# An antibody Fv against a Paenibacillaceae protein

The target is a nitrile hydratase alpha/thiocyanate hydrolase gamma domain-containing protein from Paenibacillaceae, possibly a single domain of it.

Target sequence: MSINQMHMNQIVQRAWEDATFKEKLLADPKAAIKELLGISIPDHIQLTTIEEKLNQYVLVLPPNPSEVVKDTPVAKKGVWH

Starting heavy and light chains, each numbered sequentially: VH: QVQLVQSGAEVKKPGASVKVSCKASGYTFTLYLISWVRQAPGQGLEWMGVIDNKDNKLYAQKLQGRVTMTTDTSTSTAYMELRSLRSDDTAVYYCARWDLGKMDVWGQGTTVTVSS VL: DIQMTQSPSSLSASVGDRVTITCRASEDIIFLLSWYQQKPGKAPKLLIYAADNLHTGVPSRFSGSGSGTDFTLTISSLQPEDFATYYCQQYLNTSTFGQGTKLEIK

Predicted starting complex, target first:
């Protein structure tokens, strides 16, 4: 658990308790976070939100380990992807 | 009015434990993290750890094994317990609520003095 | 743990001066950095969060900038009430504060 993960949990909690924020977060997460929470996320960071629903599963494909060694310097695991 | 009110000053001997309380009011307690920060006399701020409303916690590595943070959501109160006290634990202990990088509301501080 | 080094450790300046204080992180913290002001005997006060976001109620003479490892707090025109110690805080995985910068007015 990291502080960044704890902050992500705060955003999720807010979405559960504020349907307007949830709708904005699903539509345009960076704009929703800026408008309602006052946080500007850098332009080069992409943020995607997906709502889990009954019988809906999300498969997240991490980079191929052989390509990560070739393409990405060790290191910078971004907090906001 | 958003407010964090901490328990009173403590004087302890080396080897004892101290438990500081932090009562929140004026906001929805479960939407914010609570972090603890201490400051020894004449020194800078030292982050101690953080806890959420689901009992997830993260401690500064230096304090791992000696510190326990808890919350009681029914009373909107956070607690920090520091065990095996040493003289260099003498400090003012603060609680603060934490929201997405913002530690925006701080308690008044609790002075803990550890002396023989 | 990620170490935060503030520069300078202390600073004297006159009312009206432009003041800059820097923080350097030992690792890339992206933009996960906040700035605080503390006056003697008082709890810290949040100024800037997420590198460059001004907290509500903080005067616009305060600004933050930077990303990665190098961050700056700027006071564009120093006021008498700005006498304080300033701290940066990173919060990527765990959190650490810088050692502080004491600002004194000449």
């Amino acid at each position: 658990m990291s502080i960044n993960q704890m902050h992500m949990n705060q955003i999720v909690q807010r979405a559960w308790e504020d349907a307007t924020f949830k709708e904005k977060l699903l539509a345009d997460p960076k704009a929703a976070i800026k408008e309602l929470l006052g946080i500007s996320i850098p332009d080069h960071i992409q943020l995607t939100t997906i709502e889990e629903k009954l019988n809906q599963y999300v498969l997240v494909l991490p980079p191929n380990p052989s390509e990560v060694v070739k393409d990405t310097p060790v290191a910078k695991k971004g907090v906001w992807h | 009015q958003v407010q964090l009110v901490q328990s009173g000053a403590e004087v302890k001997k080396p080897g004892a434990s101290v438990k500081v309380s932090c009562k929140a009011s004026g906001y929805t307690f479960t939407l914010y993290l609570i972090s603890w920060v201490r400051q020894a006399p004449g020194q800078g701020l030292e982050w101690m750890g953080v806890i959420d409303n689901k009992d997830n916690k993260l401690y500064a590595q230096k304090l791992q094994g000696r510190v326990t943070m808890t919350t009681d959501t029914s009373t909107s109160t956070a607690y920090m317990e520091l065990r095996s006290l040493r003289s260099d634990d003498t400090a003012v202990y603060y609680c603060a609520r934490w929201d997405l990088g913002k530690m925006d509301v701080w308690g008044q501080g609790t002075t803990v003095t550890v002396s023989s | 743990d990620i170490q935060m080094t503030q520069s300078p450790s202390s600073l004297s300046a006159s009312v009206g001066d432009r003041v800059t204080i820097t923080c350097r992180a030992s690792e890339d913290i992206i933009f996960l950095l906040s700035w605080y002001q503390q006056k003697p005997g008082k709890a810290p006060k949040l100024l800037i969060y997420a590198a460059d976001n001004l907290h509500t109620g903080v005067p616009s003479r305060f600004s933050g900038s930077g990303s990665g490892t190098d961050f700056t707090l700027t006071i564009s025109s120093l006021q008498p009430e700005d006498f304080a110690t300033y701290y940066c805080q990173q919060y990527l995985n765990t959190s650490t504060f810088g050692q502080g910068t004491k600002l004194e007015i000449k």

All structures and binding outcomes here are computational predictions, and none has been measured.

## CDR-H2 and CDR-H3

What does valine in place of heavy Leu58, in CDR-H2, do?

Predicted affinity is higher, and this becomes the running best. Leucine touches the target's Ser2, whereas valine meets both Met1 and Ser2. Heavy Trp98 also gains a hydrogen bond to target His7 and light Asn93 reaches Ser2, though light Tyr91 loses target Ile3. The shorter side chain may let the target's N-terminus settle closer.

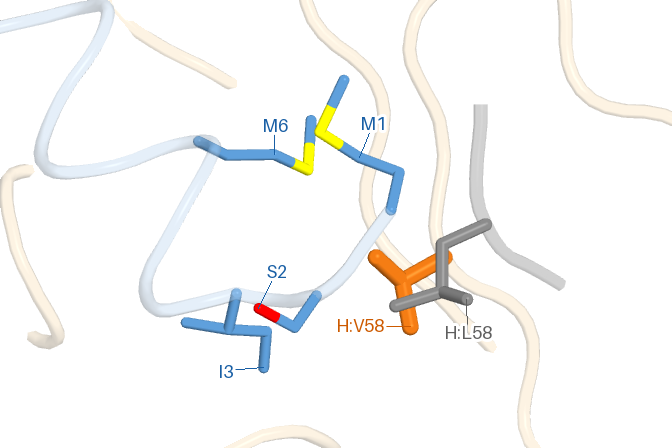
Valine (orange) in place of heavy Leu58 (gray), with target Met1, Ser2, Ile3 and Met6 (blue). The close-ups each come from a single predicted structure, whose polar contacts are dashed; a bond that most other predictions lack is treated as absent in the text.

How does serine in place of heavy Trp98, in CDR-H3, fare?

It lowers predicted affinity, so tryptophan stays. The indole lies against target Ile3 and His7 and hydrogen-bonds to the histidine, while serine offers only a backbone hydrogen bond to target Gln10. Heavy Val50 and Val58 pick up Ile3, but light Asn93 loses its backbone bond to it. These rearrangements apparently cannot replace the broad ring.

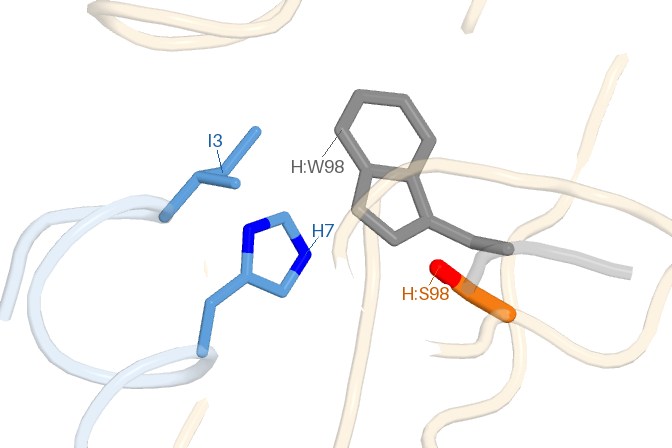
Serine in place of heavy Trp98, with target Ile3 and His7.

What about glutamate in place of heavy Leu100 together with valine in place of heavy Lys102, both in CDR-H3?

Predicted affinity is far lower, and the pair is dropped. Leu100 sits among target His7, Gln10, Leu37 and Ile39, and Lys102 grazes Leu37. The variant cannot be placed reliably on the target. Burying a charge beside hydrophobic residues is a plausible cause, but this step does not separate the mutations.

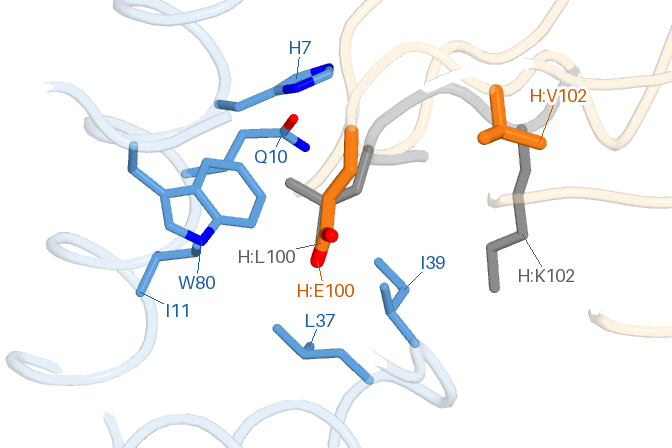
Glutamate and valine in place of heavy Leu100 and Lys102, laid onto the earlier pose, with target His7, Gln10, Ile11, Leu37, Ile39 and Trp80.

## Charged positions in CDR-H2 and CDR-L1

Does arginine in place of heavy Lys54 change anything?

Predicted affinity stays about level, and lysine is retained. It only brushes target Gln13, and arginine, which keeps the positive charge, finds no lasting partner.

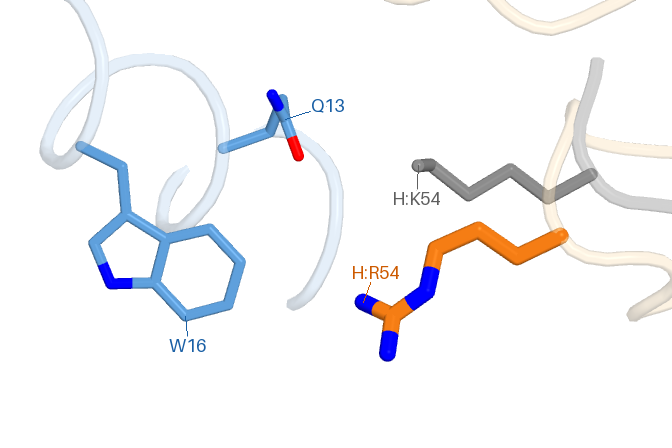
Arginine in place of heavy Lys54, with target Gln13 and Trp16.

What follows from serine in place of light Asp28?

The running best stands, as predicted affinity hardly moves. Aspartate just reaches target Pro73 and serine makes no stable contact, so the negative charge seems to matter little.

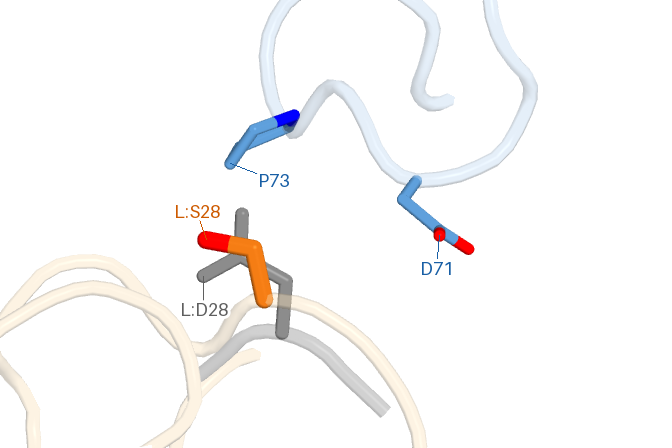
Serine in place of light Asp28, with target Asp71 and Pro73.

## Around the target's first helix

How does CDR-H3 take isoleucine in place of heavy Leu100?

Predicted affinity is about the same, and the mutation is not kept. Isoleucine holds on to target His7, Gln10 and Leu37, trades Ile39 for Ile11, and adds a backbone hydrogen bond to Gln10. The light chain gains contacts too, without evident benefit. The two equally sized hydrophobic side chains appear interchangeable here.

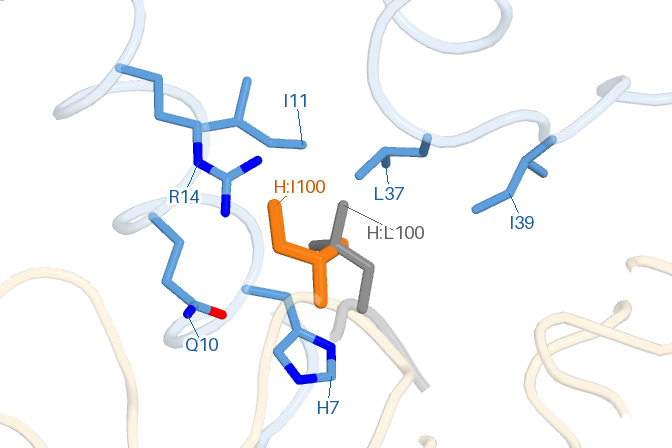
Isoleucine in place of heavy Leu100, with target His7, Gln10, Ile11, Arg14, Leu37 and Ile39.

And isoleucine in place of heavy Val50, in CDR-H2, with phenylalanine in place of heavy Leu100?

Together they give higher predicted affinity, and both join the running best. Ile50 rests on target Met6, as valine does. Phe100 keeps target His7, Gln10 and Leu37 and exchanges Ile39 for Ile11. Light Leu92 gains a backbone hydrogen bond with target Asn4, while heavy Gly101 loses its bond to His7. Larger hydrophobic groups may fill these sites better, though neither mutation can be credited alone.

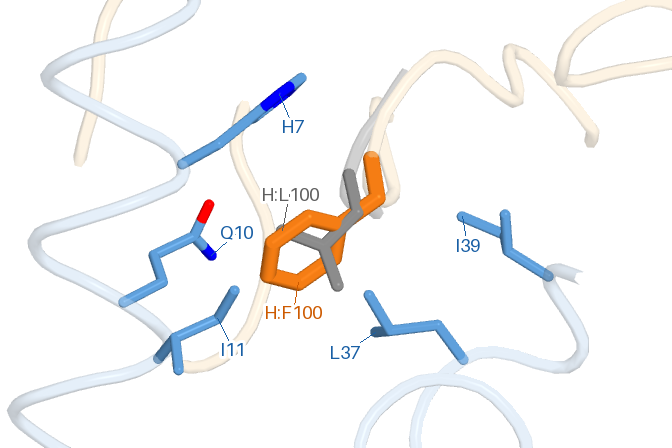
Phenylalanine in place of heavy Leu100, with target His7, Gln10, Ile11, Leu37 and Ile39.

What comes of methionine in place of heavy Ile51, in CDR-H2, plus phenylalanine in place of light Thr94, in CDR-L3?

There is little change in predicted affinity, and neither is carried forward. Heavy position 51 loses a faint contact with target Met6, and light position 94 skims target Ile3 with either side chain. The new hydrophobic groups seem to go unused, and a hydrogen bond gained between heavy Lys54 and target Gln13 brings no net advantage.

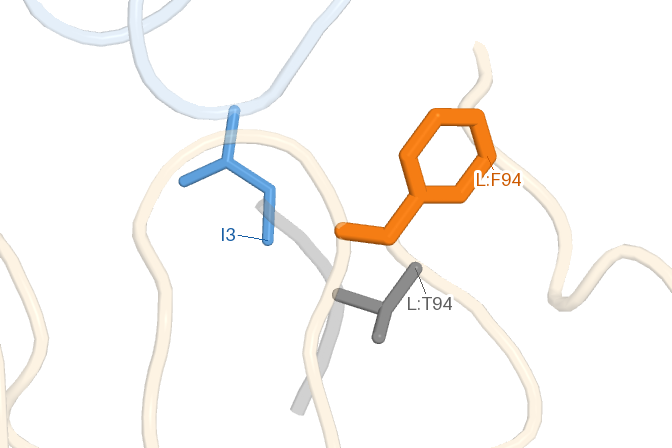
Phenylalanine in place of light Thr94, with target Ile3.

## The light-chain loops and their neighbours

What happens with leucine in place of light Phe31, in CDR-L1?

This step raises predicted affinity and becomes the running best. Phenylalanine lies against target Ile41, Pro42 and Ile45, while leucine has no persistent contact. The pose shifts: light Ile30 loses target Ile45, light Tyr49 loses target Gly38 and Ile39, and heavy Leu31 gains target Gln13, Arg14 and Glu17. Leucine's own contacts do not explain the gain, but removing the ring may let the heavy chain sit better along the helix.

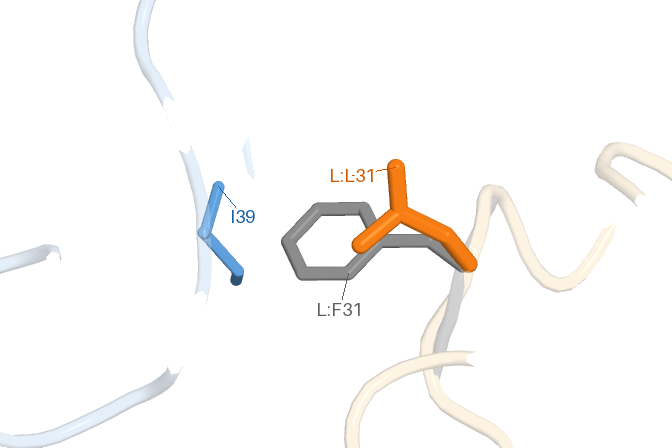
Leucine in place of light Phe31, with the old binder laid onto the new pose and target Ile39 drawn.

What is the effect of tyrosine in place of light Ser95, in CDR-L3?

Predicted affinity is lower, so serine remains. Serine scarcely reaches target Ile3, whereas tyrosine presses on Ile3 and His7 and hydrogen-bonds to the latter. However, heavy Trp47 loses Ile3, and heavy Val58 moves from target Met1 and Ser2 to Ile3. The ring seems to win its contacts by disturbing the target's N-terminus.

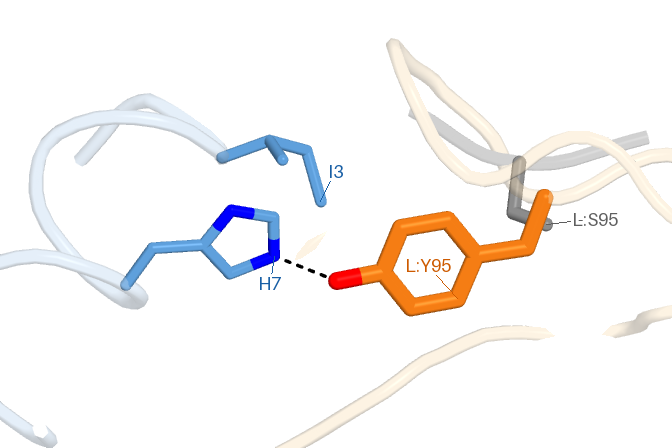
Tyrosine in place of light Ser95, with target Ile3 and His7.

What if tyrosine in place of light Ser95 comes with tyrosine in place of heavy Ile50?

The result is far lower predicted affinity, and both are discarded. Ile50 contacts target Met6 in the running best, but the variant has no trustworthy pose to compare. Since light Tyr95 alone costs less, heavy Tyr50 appears to add harm, at least in this pairing, perhaps through crowding.

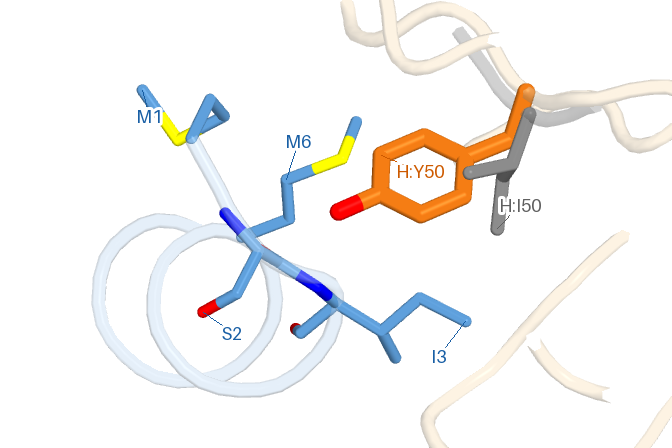
Tyrosine in place of heavy Ile50, laid onto the earlier pose, with target Met1, Ser2, Ile3 and Met6.

## CDR-H1 and the other loops along the helix

How does glycine in place of heavy Thr30, in CDR-H1, turn out?

It leaves predicted affinity roughly unchanged and is not adopted. Threonine grazes target Gln13 and Glu17, and glycine grazes only Gln13, suggesting that this side chain contributes little.

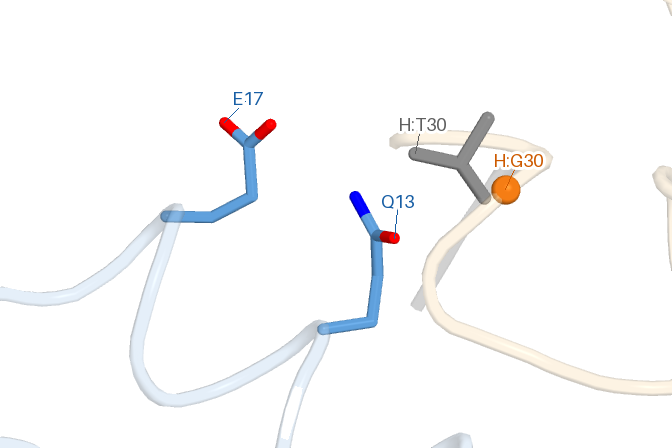
Glycine in place of heavy Thr30, with target Gln13 and Glu17.

And alanine in place of heavy Gly101, in CDR-H3?

Predicted affinity is much lower, and glycine stays. Both residues lightly touch target His7, and alanine also brushes Ile39. Heavy Trp98 loses target Ile3 and heavy Leu31 loses target Arg14 and Glu17, although the light chain gains contacts and heavy Phe100 forms a backbone hydrogen bond to His7. The loop may need glycine's small size or backbone freedom to seat the heavy chain.

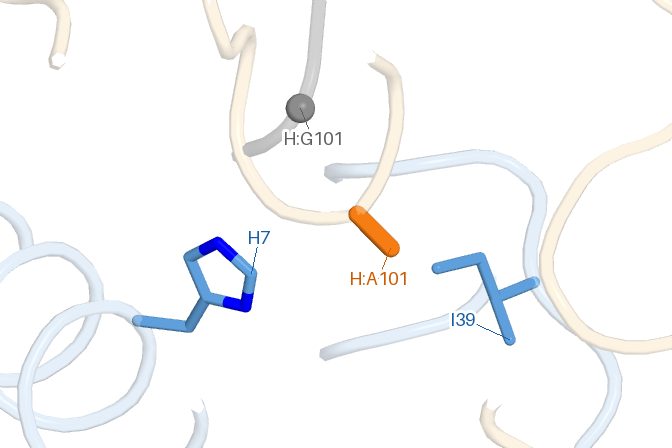
Alanine in place of heavy Gly101, with target His7 and Ile39.

What does glutamate in place of light Asn93, in CDR-L3, bring?

About the same predicted affinity, so asparagine is retained. Either residue meets target Ser2 and forms a backbone-to-backbone hydrogen bond with Ile3, which probably explains the tolerance. Light Leu92 also reaches target Lys77, to no clear effect.

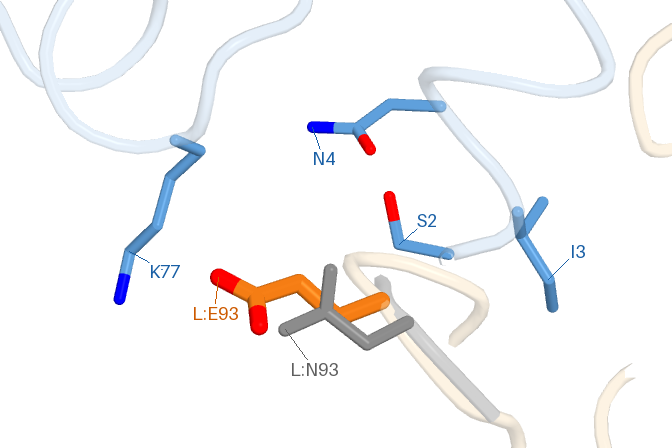
Glutamate in place of light Asn93, with target Ser2, Ile3, Asn4 and Lys77.

How about serine in place of heavy Thr30 alongside arginine in place of light Ile30, in CDR-L1?

Predicted affinity holds about steady, and the running best is unchanged. Serine replaces threonine's faint contacts with a backbone hydrogen bond to target Gln10. Arginine reaches target His81, where isoleucine has no regular partner, and heavy Lys54 bonds to target Gln13. The contacts do not explain why these additions yield nothing.

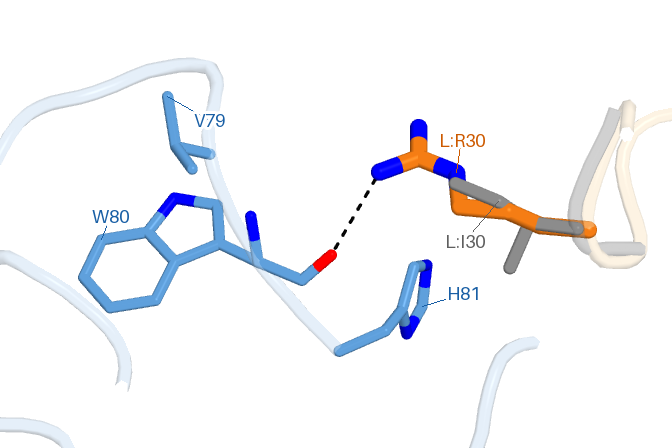
Arginine in place of light Ile30, with target Val79, Trp80 and His81.

Where do methionine in place of heavy Leu31 and proline in place of heavy Tyr32, both in CDR-H1, lead?

To lower predicted affinity, so neither is kept. Leu31 lies along target Gln13, Arg14 and Glu17 and hydrogen-bonds through its backbone to Gln10, which Tyr32 just touches. Neither replacement holds a steady contact, and heavy Lys102 loses its bond to the backbone of target Leu36. Proline may distort the loop, but methionine could share the blame.

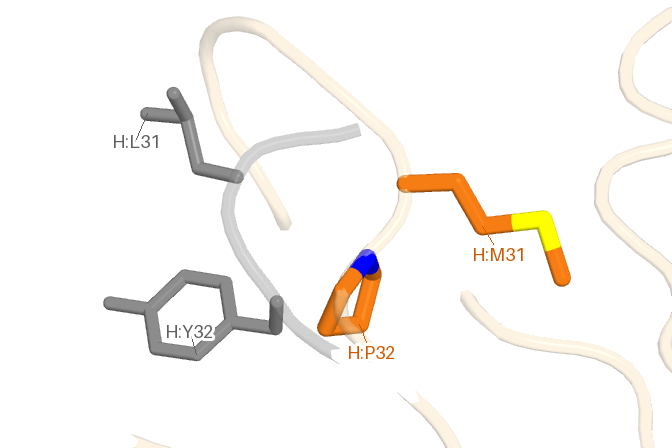
Methionine and proline in place of heavy Leu31 and Tyr32, with the old binder laid onto the new pose and no target residue near enough to draw.

## The whole interface

Which design is best overall?

It carries heavy Ile50, Val58 and Phe100 and light Leu31. Its predicted affinity is far higher than the starting design's, and its interface is modelled with moderate confidence.

Final sequences: VH: QVQLVQSGAEVKKPGASVKVSCKASGYTFTLYLISWVRQAPGQGLEWMGIIDNKDNKVYAQKLQGRVTMTTDTSTSTAYMELRSLRSDDTAVYYCARWDFGKMDVWGQGTTVTVSS VL: DIQMTQSPSSLSASVGDRVTITCRASEDIILLLSWYQQKPGKAPKLLIYAADNLHTGVPSRFSGSGSGTDFTLTISSLQPEDFATYYCQQYLNTSTFGQGTKLEIK

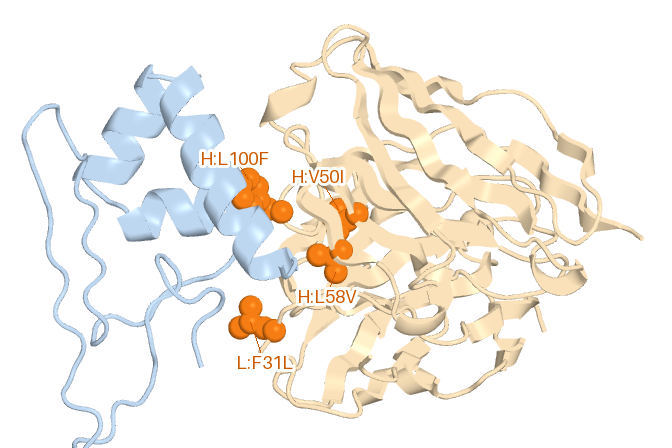
The final complex, with the target pale blue, the binder pale orange and the side chains that differ from the start as orange spheres.

What does this target want from a binder?

The predictions favor a mostly hydrophobic heavy-chain surface along the target's N-terminus and first helix. In CDR-H3, they favor tryptophan at 98, covering target Ile3 and hydrogen-bonding to His7, and glycine at 101. Position 100 suits a large hydrophobic residue against target His7, Gln10, Ile11, Leu36 and Leu37, with phenylalanine doing best in a design that also has heavy Ile50 on target Met6.

Around this core, compact heavy Val58 meets target Met1 and Ser2, heavy Trp47 and Leu33 cover target Ile3 and Met6 respectively, and heavy Leu31 follows the helix to Glu17. On the light chain, the predictions favor leucine over phenylalanine at 31 and serine over tyrosine at 95, while position 93 supplies a backbone bond with either side chain tried.

They disfavor serine at heavy 98 and even a methyl group at heavy 101, along with the pairs heavy Glu100 and Val102, heavy Met31 and Pro32, and heavy Tyr50 and light Tyr95. Extra contacts at the rim do little for predicted affinity, and those that come at the expense of the heavy chain's fit tend to lower it.